# Binder design against a Clostridiales L,D-transpeptidase family protein

The target was an L,D-transpeptidase family protein from a Clostridiales bacterium.

Target sequence: MKLMIIKSRRVLHLLENEKSRFVCPIALGREPLGTKKMEGDGKTPEGIYHICLVKADGKYGRSLGLDYPSAQDAMSAFNEGRIDEQTLEAINLAHAQSRRPPWGTPLGGEIYIHEGGTDSDWTAGCIAVSPSDMDEIYPIWERITQVVIVA

Starting minibinder sequence: RRRYRLSEREQRQIRRLSRFVRRLARPQNRIFREHLRAYRTGSPAYGRTKRRFRRGPPASLRLRADAVERIFAGQ

Computed backbone of the complex, before any changes:
């Protein structure tokens, strides 16, 4: 199964065999236009991610941590001079080993899908879903092979 | 709980978007894996594979946003 987050529509779809089996509203980062480029920019990242951390008791409740920054995020940042080569290689190595990438770089980290209100874009870059909608996602997180976030 | 009933058109739009994203990801995943293998093995190909990966995907997330708009506009 896959999650597909469509930022421009403020929705999350649960896909099975490319068919939407469930859809819910979401809230984005307070700067909803454009992909995340740096820690503190308030933007929700765009790209292909994976669940790498699961918390039953995160700050806002149940939380699914994404492996932001991706290798593609890191290469784009390196080409634009936002990170150095040592930082790029550390992020690449983590993805190569299927580990959580370092979250202490200039790109930031700690991007979750977590419980919270969906009436406005209020996060620092995480994706908020209602607790009742999280009831549909959290129990099956191990079957979610990708989290795709598009504009 | 909320069971959003997508029309056949909406399901078709979501299927098109899913396939579009997959088609963009496949070449970049291959280029990334080749670069990673060259890194792990100390291969003399490392410089070439790094340069291929640095060129980046022709399909940035910006280009995917444009395709998303076309898919939902009924293209």
């Amino acid at each position: 199964m896959k999650l597909m987050i469509i930022k421009s529509r403020r929705v999350l779809h649960l896909l099975e065999n490319e068919k939407s089996r469930f859809v819910c509203p979401i809230a984005l980062g307070r700067e909803p236009l454009g992909t995340k480029k740096m820690e503190g920019d308030g933007k929700t990242p765009e790209g292909i991610y994976h669940i790498c951390l699961v918390k039953a008791d995160g700050k806002y409740g149940r939380s699914l941590g994404l492996d932001y920054p991706s290798a593609q995020d890191a290469m784009s940042a390196f080409n634009e001079g936002r990170i150095d080569e040592q930082t790029l290689e550390a992020i690449n190595l983590a993805h190569a080993q299927s580990r959580r990438p370092p979250w202490g770089t200039p790109l930031g980290g700690e991007i979750y899908i977590h419980e919270g209100g969906t009436d406005s874009d209020w996060t620092a870059g995480c994706i908020a879903v209602s607790p009742s909608d999280m009831d549909e996602i959290y129990p099956i997180w191990e079957r979610i092979t990708q989290v795709v976030i598009v504009a | 709980r909320r069971r959003y009933r997508l029309s056949e058109r909406e399901q078709r739009q979501i299927r098109r978007l899913s396939r579009f994203v997959r088609r963009l990801a496949r070449p970049q995943n291959r280029i990334f894996r080749e670069h990673l293998r060259a890194y792990r093995t100390g291969s003399p190909a490392y410089g070439r594979t790094k340069r291929r990966f640095r060129r980046g995907p022709p399909a940035s997330l910006r280009l995917r946003a444009d395709a998303v708009e076309r898919i939902f506009a009924g293209q």

All structures and binding outcomes here were computational predictions, and none was measured.

## The N-terminal loop and first helix

The first variant changed binder arginine 1 to methionine, in a loop where the arginine grazed target Ser132 and Glu136. The predicted grip stayed as it was, so the starting design remained the baseline. Methionine also made only glancing contacts, suggesting that this position contributed little.

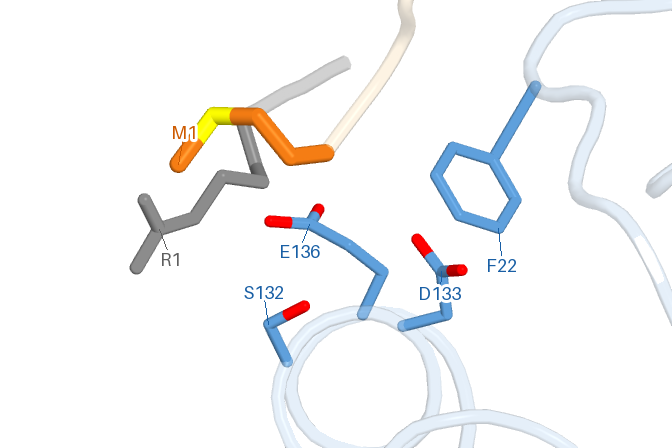
Arginine 1 to methionine near target Phe22, Ser132, Asp133 and Glu136, with the old side chain gray, the new one orange and target residues blue. Each close-up shows one of several predicted models, with close polar atoms joined by dashes; the text counts only contacts that most of the models share.

The next variant combined binder arginine 1 to methionine, serine 18 to asparagine, arginine 22 to serine and glutamine 75 to aspartate. Ser18 had brushed target Met4, Leu15 and Glu18, Arg22 had formed a salt bridge with that glutamate, and Gln75 had no stable partner. Predicted affinity came out ahead, and all four substitutions entered the baseline. Binder Asn18 hydrogen-bonded to target Lys2 and lay against Leu15, while binder Arg2 engaged target Phe22, Ser132 and Asp133. Removing a positive charge near the target lysine may also have helped, though no substitution was isolated as the cause.

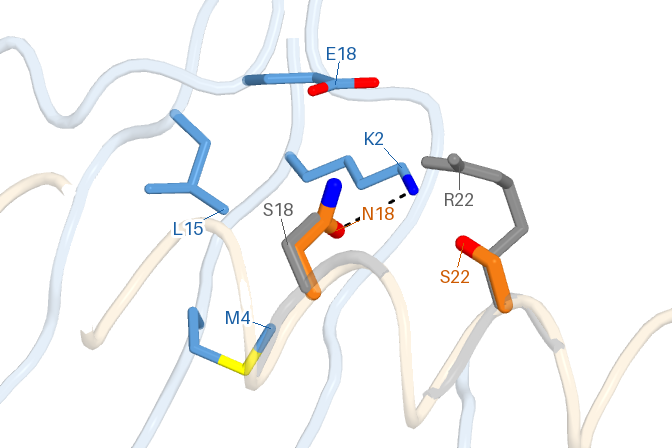
Serine 18 to asparagine and arginine 22 to serine, with target Lys2, Met4, Leu15 and Glu18.

## The target's helical face

Binder tyrosine 39 to histidine replaced a residue with no steady contact in this baseline. The model placed the variant level with the baseline, and it was not kept. Histidine only skimmed target Glu89, and binder Leu36 lost contact with target Asn92, apparently at little cost.

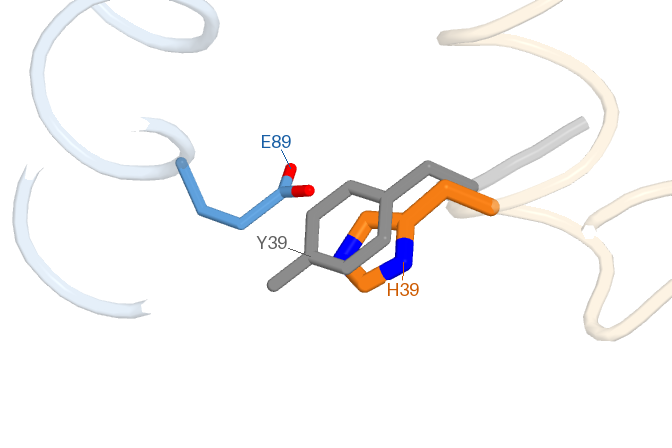
Tyrosine 39 to histidine, with target Glu89.

Binder histidine 35 to tyrosine altered another first-helix residue lacking a stable partner. Per the model, binding moved upward, and the substitution was carried forward. Tyrosine rested against target Met75 and Asn92 and hydrogen-bonded to the latter, while binder Phe53 gained contact with target Gln72. The longer aromatic side chain probably bridged a gap, offering a nonpolar face to the methionine and a polar group to the asparagine.

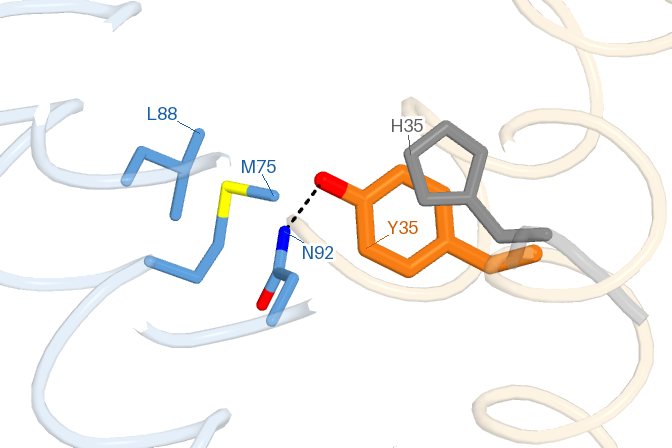
Histidine 35 to tyrosine, with target Met75, Leu88 and Asn92.

## The target's strands and neighboring helices

One variant joined binder leucine 6 to serine, asparagine 18 to glycine, arginine 19 to methionine and phenylalanine 32 to methionine. On the target, these residues had respectively contacted Ser20, Phe22 and Val23; Lys2 and Leu15; Glu18, through a salt bridge; and Ala71 and His95. Computed binding strength seemed lower than the baseline's. Serine hydrogen-bonded to target Ser20, but the links to Lys2, Glu18 and His95 disappeared, as did several made by binder Arg2. The losses may have been cumulative.

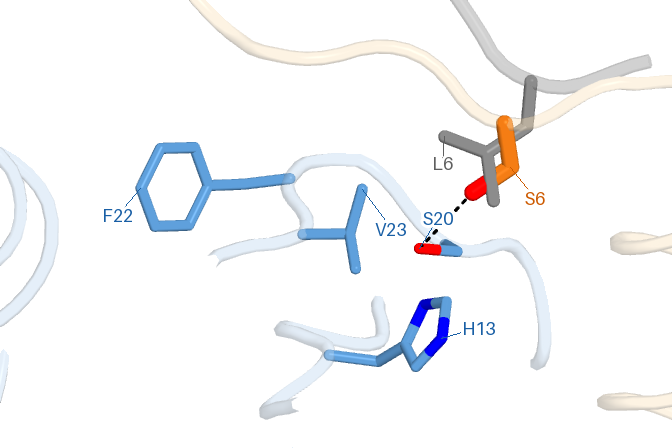
Leucine 6 to serine, with target His13, Ser20, Phe22 and Val23.

Next came binder arginine 19 to tyrosine, leucine 36 to isoleucine and phenylalanine 72 to histidine. The arginine had paired with target Glu18, the leucine had covered Asn92 and Ala96, and the phenylalanine had rested on Ile6 and Arg9. The changes sharply decreased predicted affinity. No reliable bound arrangement emerged, so contacts could not explain the result, although histidine is a less hydrophobic partner for the target's Ile6.

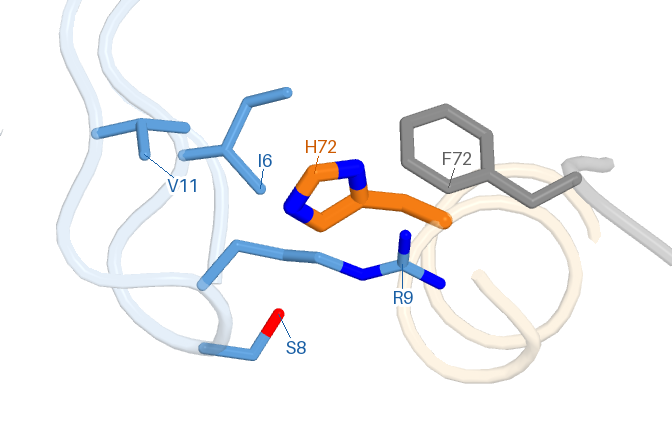
Phenylalanine 72 to histidine, overlaid on the baseline pose, with target Ile6, Ser8, Arg9 and Val11.

The binder was then altered by isoleucine 14 to valine, leucine 36 to isoleucine, tyrosine 39 to proline and phenylalanine 72 to tryptophan. Ile14 had lain against target His13 and Leu15, and Tyr39 against Glu89, with the other two placed as before. The modelled grip loosened. Valine, isoleucine and tryptophan kept their predecessors' partners, but proline made no lasting contact, and the binder's N-terminal loop lost contacts with target Phe22 and Val23. Proline may have disturbed the helix, as it lacks a backbone hydrogen-bond donor.

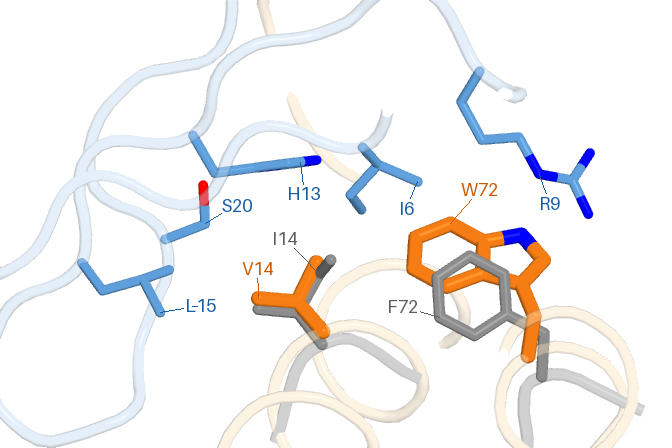
Isoleucine 14 to valine and phenylalanine 72 to tryptophan, with target Ile6, Arg9, His13, Leu15 and Ser20.

Another variant carried binder methionine 1 to arginine, leucine 6 to alanine and alanine 65 to arginine. Met1 had grazed target Val23 and Pro25, Leu6 had covered Ser20, Phe22 and Val23, and Ala65 had met Ala151. Predicted affinity came out even, leaving the baseline unchanged. Positions 6 and 65 made only faint contacts, but binder Arg1 settled against target Pro25 and binder Tyr4 took over a backbone hydrogen bond to target Val23. The loop seemed able to compensate by rearranging.

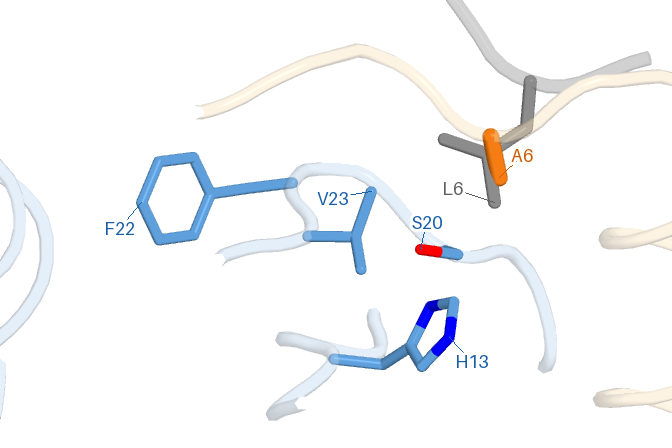
Leucine 6 to alanine, with target His13, Ser20, Phe22 and Val23.

Binder isoleucine 14 to tryptophan, arginine 54 to alanine and phenylalanine 72 to glutamate came together. Ile14 and Phe72 had sat on the target's strands, while Arg54 had contacted target Met75 and hydrogen-bonded to Asn79. If tested, this variant would be expected to fall far behind the baseline. The model could not place it with confidence. Crowding near target His13 and Leu15, or a charge beside Ile6, were plausible but unconfirmed causes.

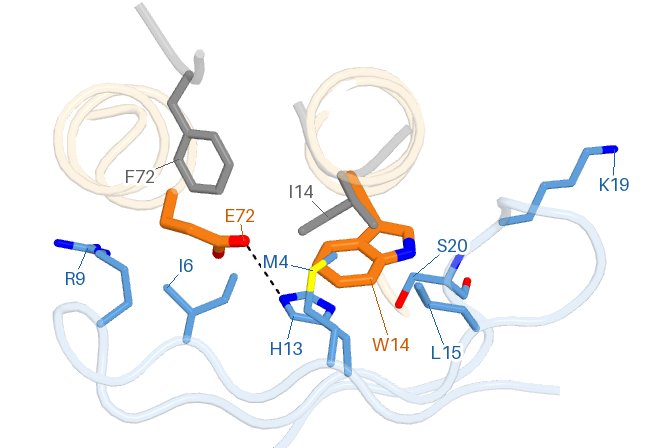
Isoleucine 14 to tryptophan and phenylalanine 72 to glutamate, with target Ile6, Arg9, His13 and Leu15.

The following variant made binder arginine 2 to aspartate, arginine 3 to lysine, leucine 6 to asparagine and asparagine 18 to histidine. Arg2's links had included a salt bridge with target Asp133, Arg3 and Leu6 had both met target Val23, and Asn18 had bonded to target Lys2. Modelled binding moved neither up nor down, and nothing was kept. Binder Lys3 took over the salt bridge, Asn6 hydrogen-bonded to target Ser20, and His18 bonded to target Lys2 and Glu18. These replacements probably offset the losses.

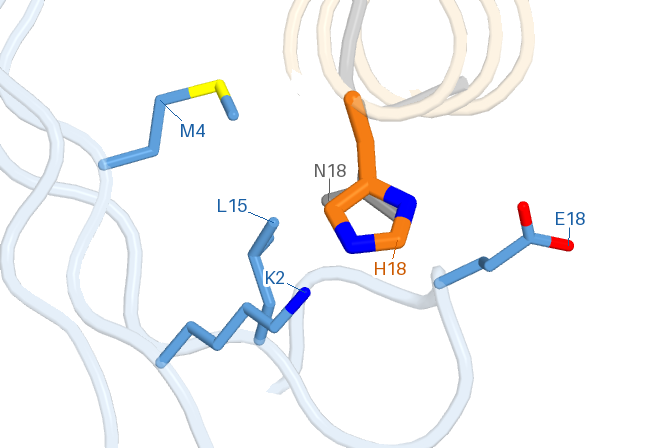
Asparagine 18 to histidine, with target Lys2, Met4, Leu15 and Glu18.

## The binder's two helices

In the second helix, binder arginine 54 to alanine was joined by arginine 64 to valine and aspartate 66 to glutamate. Arg54 had engaged target Met75 and Asn79, Arg64 had brushed Ala151, and Asp66 had no steady partner. Predicted binding strength was far higher, and this became the baseline. Alanine kept contact with target Met75, valine met Val150, and glutamate remained unengaged. Binder Lys50 and Pro57 also reached target Phe78 and Gln72. Replacing long, charged side chains with compact nonpolar ones may have seated the helix better, and alanine 54 alone was unlikely to explain its earlier variant's decline.

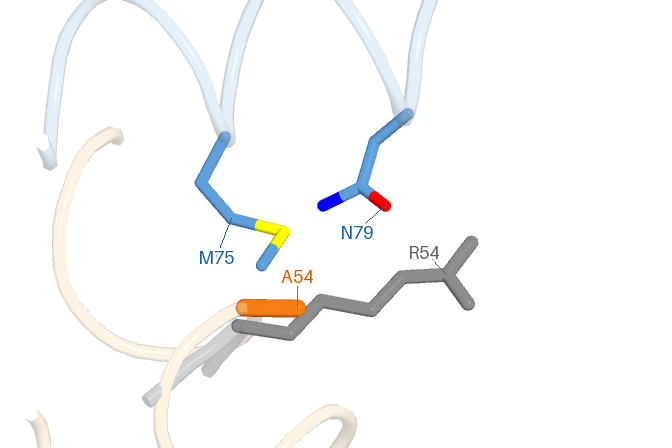
Arginine 54 to alanine, with target Met75 and Asn79.

A further variant combined binder glutamine 28 to arginine, leucine 36 to valine, leucine 61 to isoleucine and phenylalanine 72 to glutamine. Their target partners had been, respectively, Gln72; Asn92 and Ala96; Thr35 and Glu46; and Ile6 and Arg9. The changes greatly decreased computed affinity. Arginine added a hydrogen bond to target Gln72, but valine lost Asn92, isoleucine lost Thr35 and glutamine lost Ile6. The new bond apparently could not replace so much nonpolar contact.

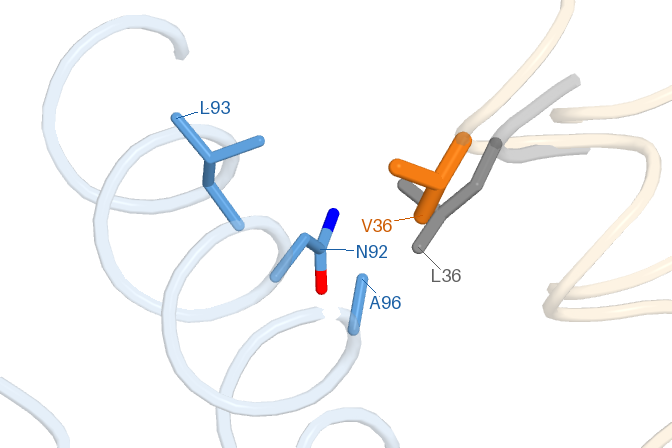
Leucine 36 to valine, with target Asn92, Leu93 and Ala96.

The first helix was altered by glutamine 11 to methionine, leucine 17 to alanine, asparagine 18 to tyrosine and phenylalanine 32 to tyrosine. On the target, these had respectively contacted Ser20, with a hydrogen bond to its backbone; Met4 and Ile6; Lys2 and Leu15; and Ala71, Asn92 and His95. The predicted grip loosened greatly. Binder Tyr18 broadened its contacts, but Met11 lost the hydrogen bond, Ala17 scarcely reached target Met4, and Tyr32 kept only target Ala71. Uncovering the hydrophobic strand surface was one likely contributor.

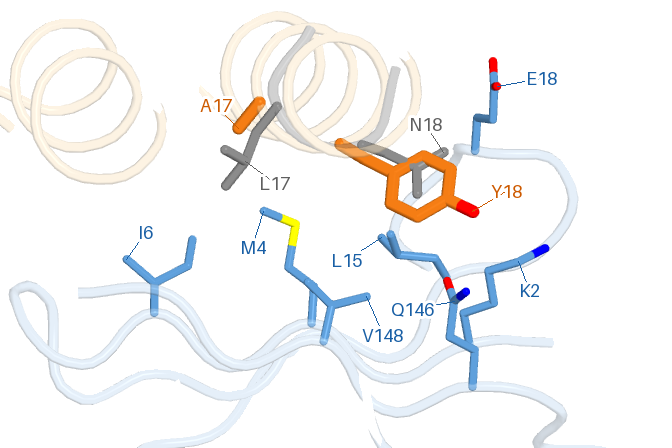
Asparagine 18 to tyrosine and leucine 17 to alanine, with target Lys2, Met4, Ile6, Leu15 and Glu18.

Binder leucine 36 to arginine, made alone, replaced the residue lying against target Asn92 and Ala96. Predicted affinity came out behind the baseline. Arginine retained only Ala96. Binder Tyr39 shifted from target Glu89 to Leu93 and Gln97, and binder Tyr35 lost its Met75 contact and Asn92 hydrogen bond. The long, charged side chain seemingly disturbed its neighbors' fit.

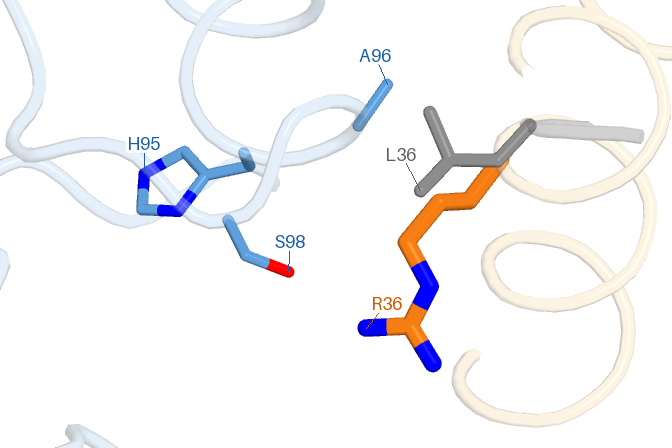
Leucine 36 to arginine, with the old binder overlaid on the new pose, beside target His95, Ala96 and Ser98.

Binder proline 27 to glutamate, lysine 50 to arginine and proline 57 to alanine followed. Pro27 had no stable partner, Lys50 had touched target Phe78 and paired with Glu85, and Pro57 had met target Gln72. If tested, the variant would be expected to come out ahead, and all three substitutions were kept. Arginine preserved the salt bridge and lay against target Met75, alanine retained Gln72, and glutamate stayed unengaged. The contacts explained little, but removing prolines may have steadied both helices.

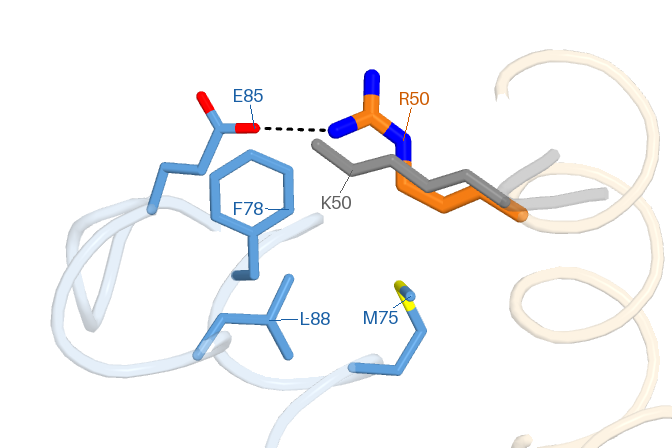
Lysine 50 to arginine, with target Met75, Phe78, Glu85 and Leu88.

Binder arginine 3 to leucine, leucine 17 to lysine and leucine 36 to arginine were then combined. Arg3 had contacted target Phe22 and paired with Glu136, Leu17 had covered target Met4 and Ile6, and Leu36 had met target Ala96. Per the model, binding moved steeply downward. Binder Leu3 disengaged, Lys17 lost target Ile6, and Arg36 traded target Ala96 for Asn92 and a salt bridge with Glu89. That bridge apparently could not offset putting charges where the leucines had been and losing the loop contacts.

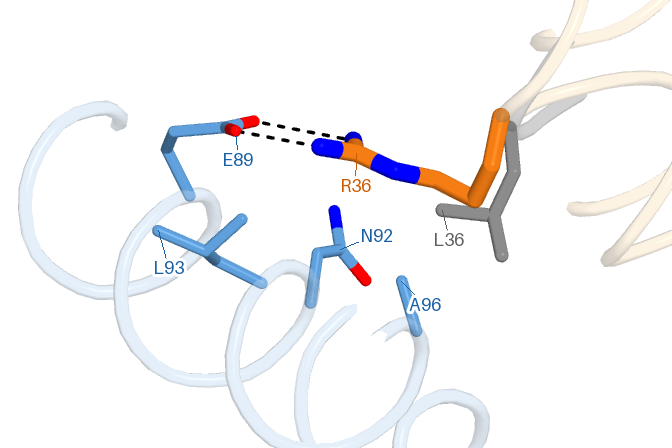
Leucine 36 to arginine, with target Glu89, Asn92, Leu93 and Ala96.

Another variant held binder methionine 1 to leucine, glutamine 11 to asparagine, phenylalanine 32 to threonine and valine 64 to tryptophan. On the target, these had respectively grazed Pro25, bonded to the Ser20 backbone, covered Ala71 and His95, and met Val150. Computed binding strength seemed lower than the baseline's. Tryptophan extended to target Gly47 and Ile48, but asparagine lost the backbone bond, and threonine exchanged the ring's contacts for a hydrogen bond to target Gln72. Shortening positions 11 and 32 may have outweighed the added contact.

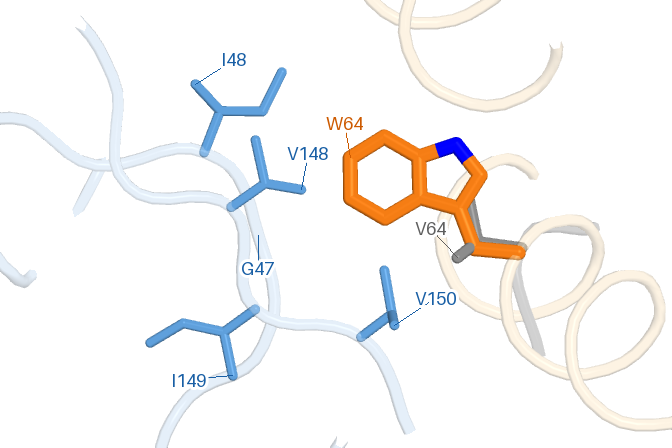
Valine 64 to tryptophan, with target Gly47, Ile48, Val148, Ile149 and Val150.

Binder arginine 15 to glycine, alanine 54 to threonine and phenylalanine 72 to tryptophan were made together. Arg15 had skimmed target Glu18, Ala54 had met Met75, and Phe72 had rested on Ile6 and Arg9. The changes left predicted affinity essentially unaltered and were not kept. Threonine added a hydrogen bond to target Asn79 and tryptophan kept both partners, while binder Arg19 lost its salt bridge with target Glu18. Position 72 seemed to tolerate another large aromatic ring.

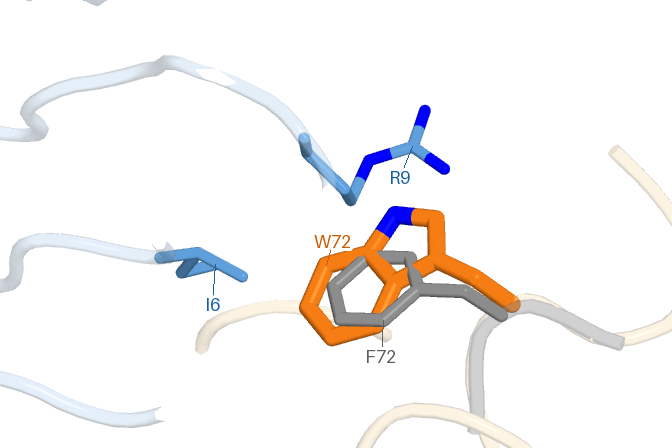
Phenylalanine 72 to tryptophan, with target Ile6 and Arg9.

## The whole interface

The best design was the baseline established by proline 27 to glutamate, lysine 50 to arginine and proline 57 to alanine. It also carried binder Met1, Asn18, Ser22, Tyr35, Ala54, Val64, Glu66 and Asp75. Its interface was confidently modelled, and it was predicted to bind far better than the starting design.

Final sequence: MRRYRLSEREQRQIRRLNRFVSRLAREQNRIFREYLRAYRTGSPAYGRTRRRFARGAPASLRLVAEAVERIFAGD

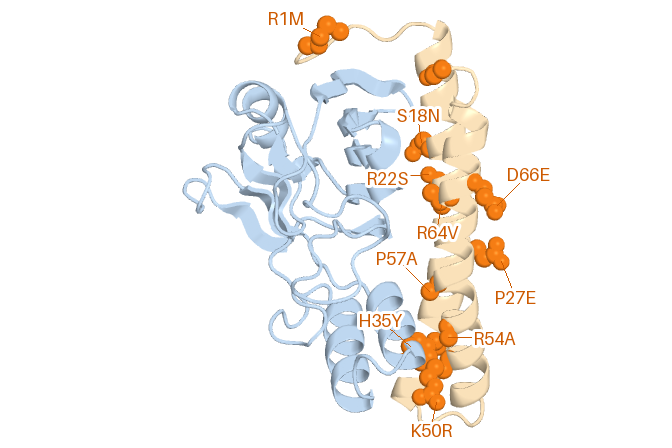
The final complex, with the target pale blue, the binder pale orange and side chains differing from the start as orange spheres.

On the target's strands, the predictions favored hydrophobic cover: binder Ile14 on His13 and Leu15, Leu17 on Met4 and Ile6, Val64 and Val68 on Val150, and a large aromatic at 72 against Ile6 and Arg9. Around these, they favored binder Gln11 reaching the target's Ser20 backbone and a hydrogen-bonding residue at 18 facing Lys2.

On the target's helices, they favored binder Phe32 against Ala71 and His95, Tyr35 between Met75 and Asn92, and Leu36 on Ala96. The best design also set binder Phe53 and a small residue at 54 against target Met75, and a positive charge at 50 beside Glu85. Only the benefit of tyrosine 35 and the cost of arginine 36 were isolated, so the other preferences were inferred from combined changes or retained contacts.

The predictions favored avoiding polar or charged residues at binder position 72, alanine or lysine at 17, replacements for Gln11, Phe32 or Leu36, and prolines within the helices. The N-terminal loop appeared more forgiving, while new hydrogen bonds or salt bridges did not rescue variants that gave up hydrophobic contacts along the binder's helices.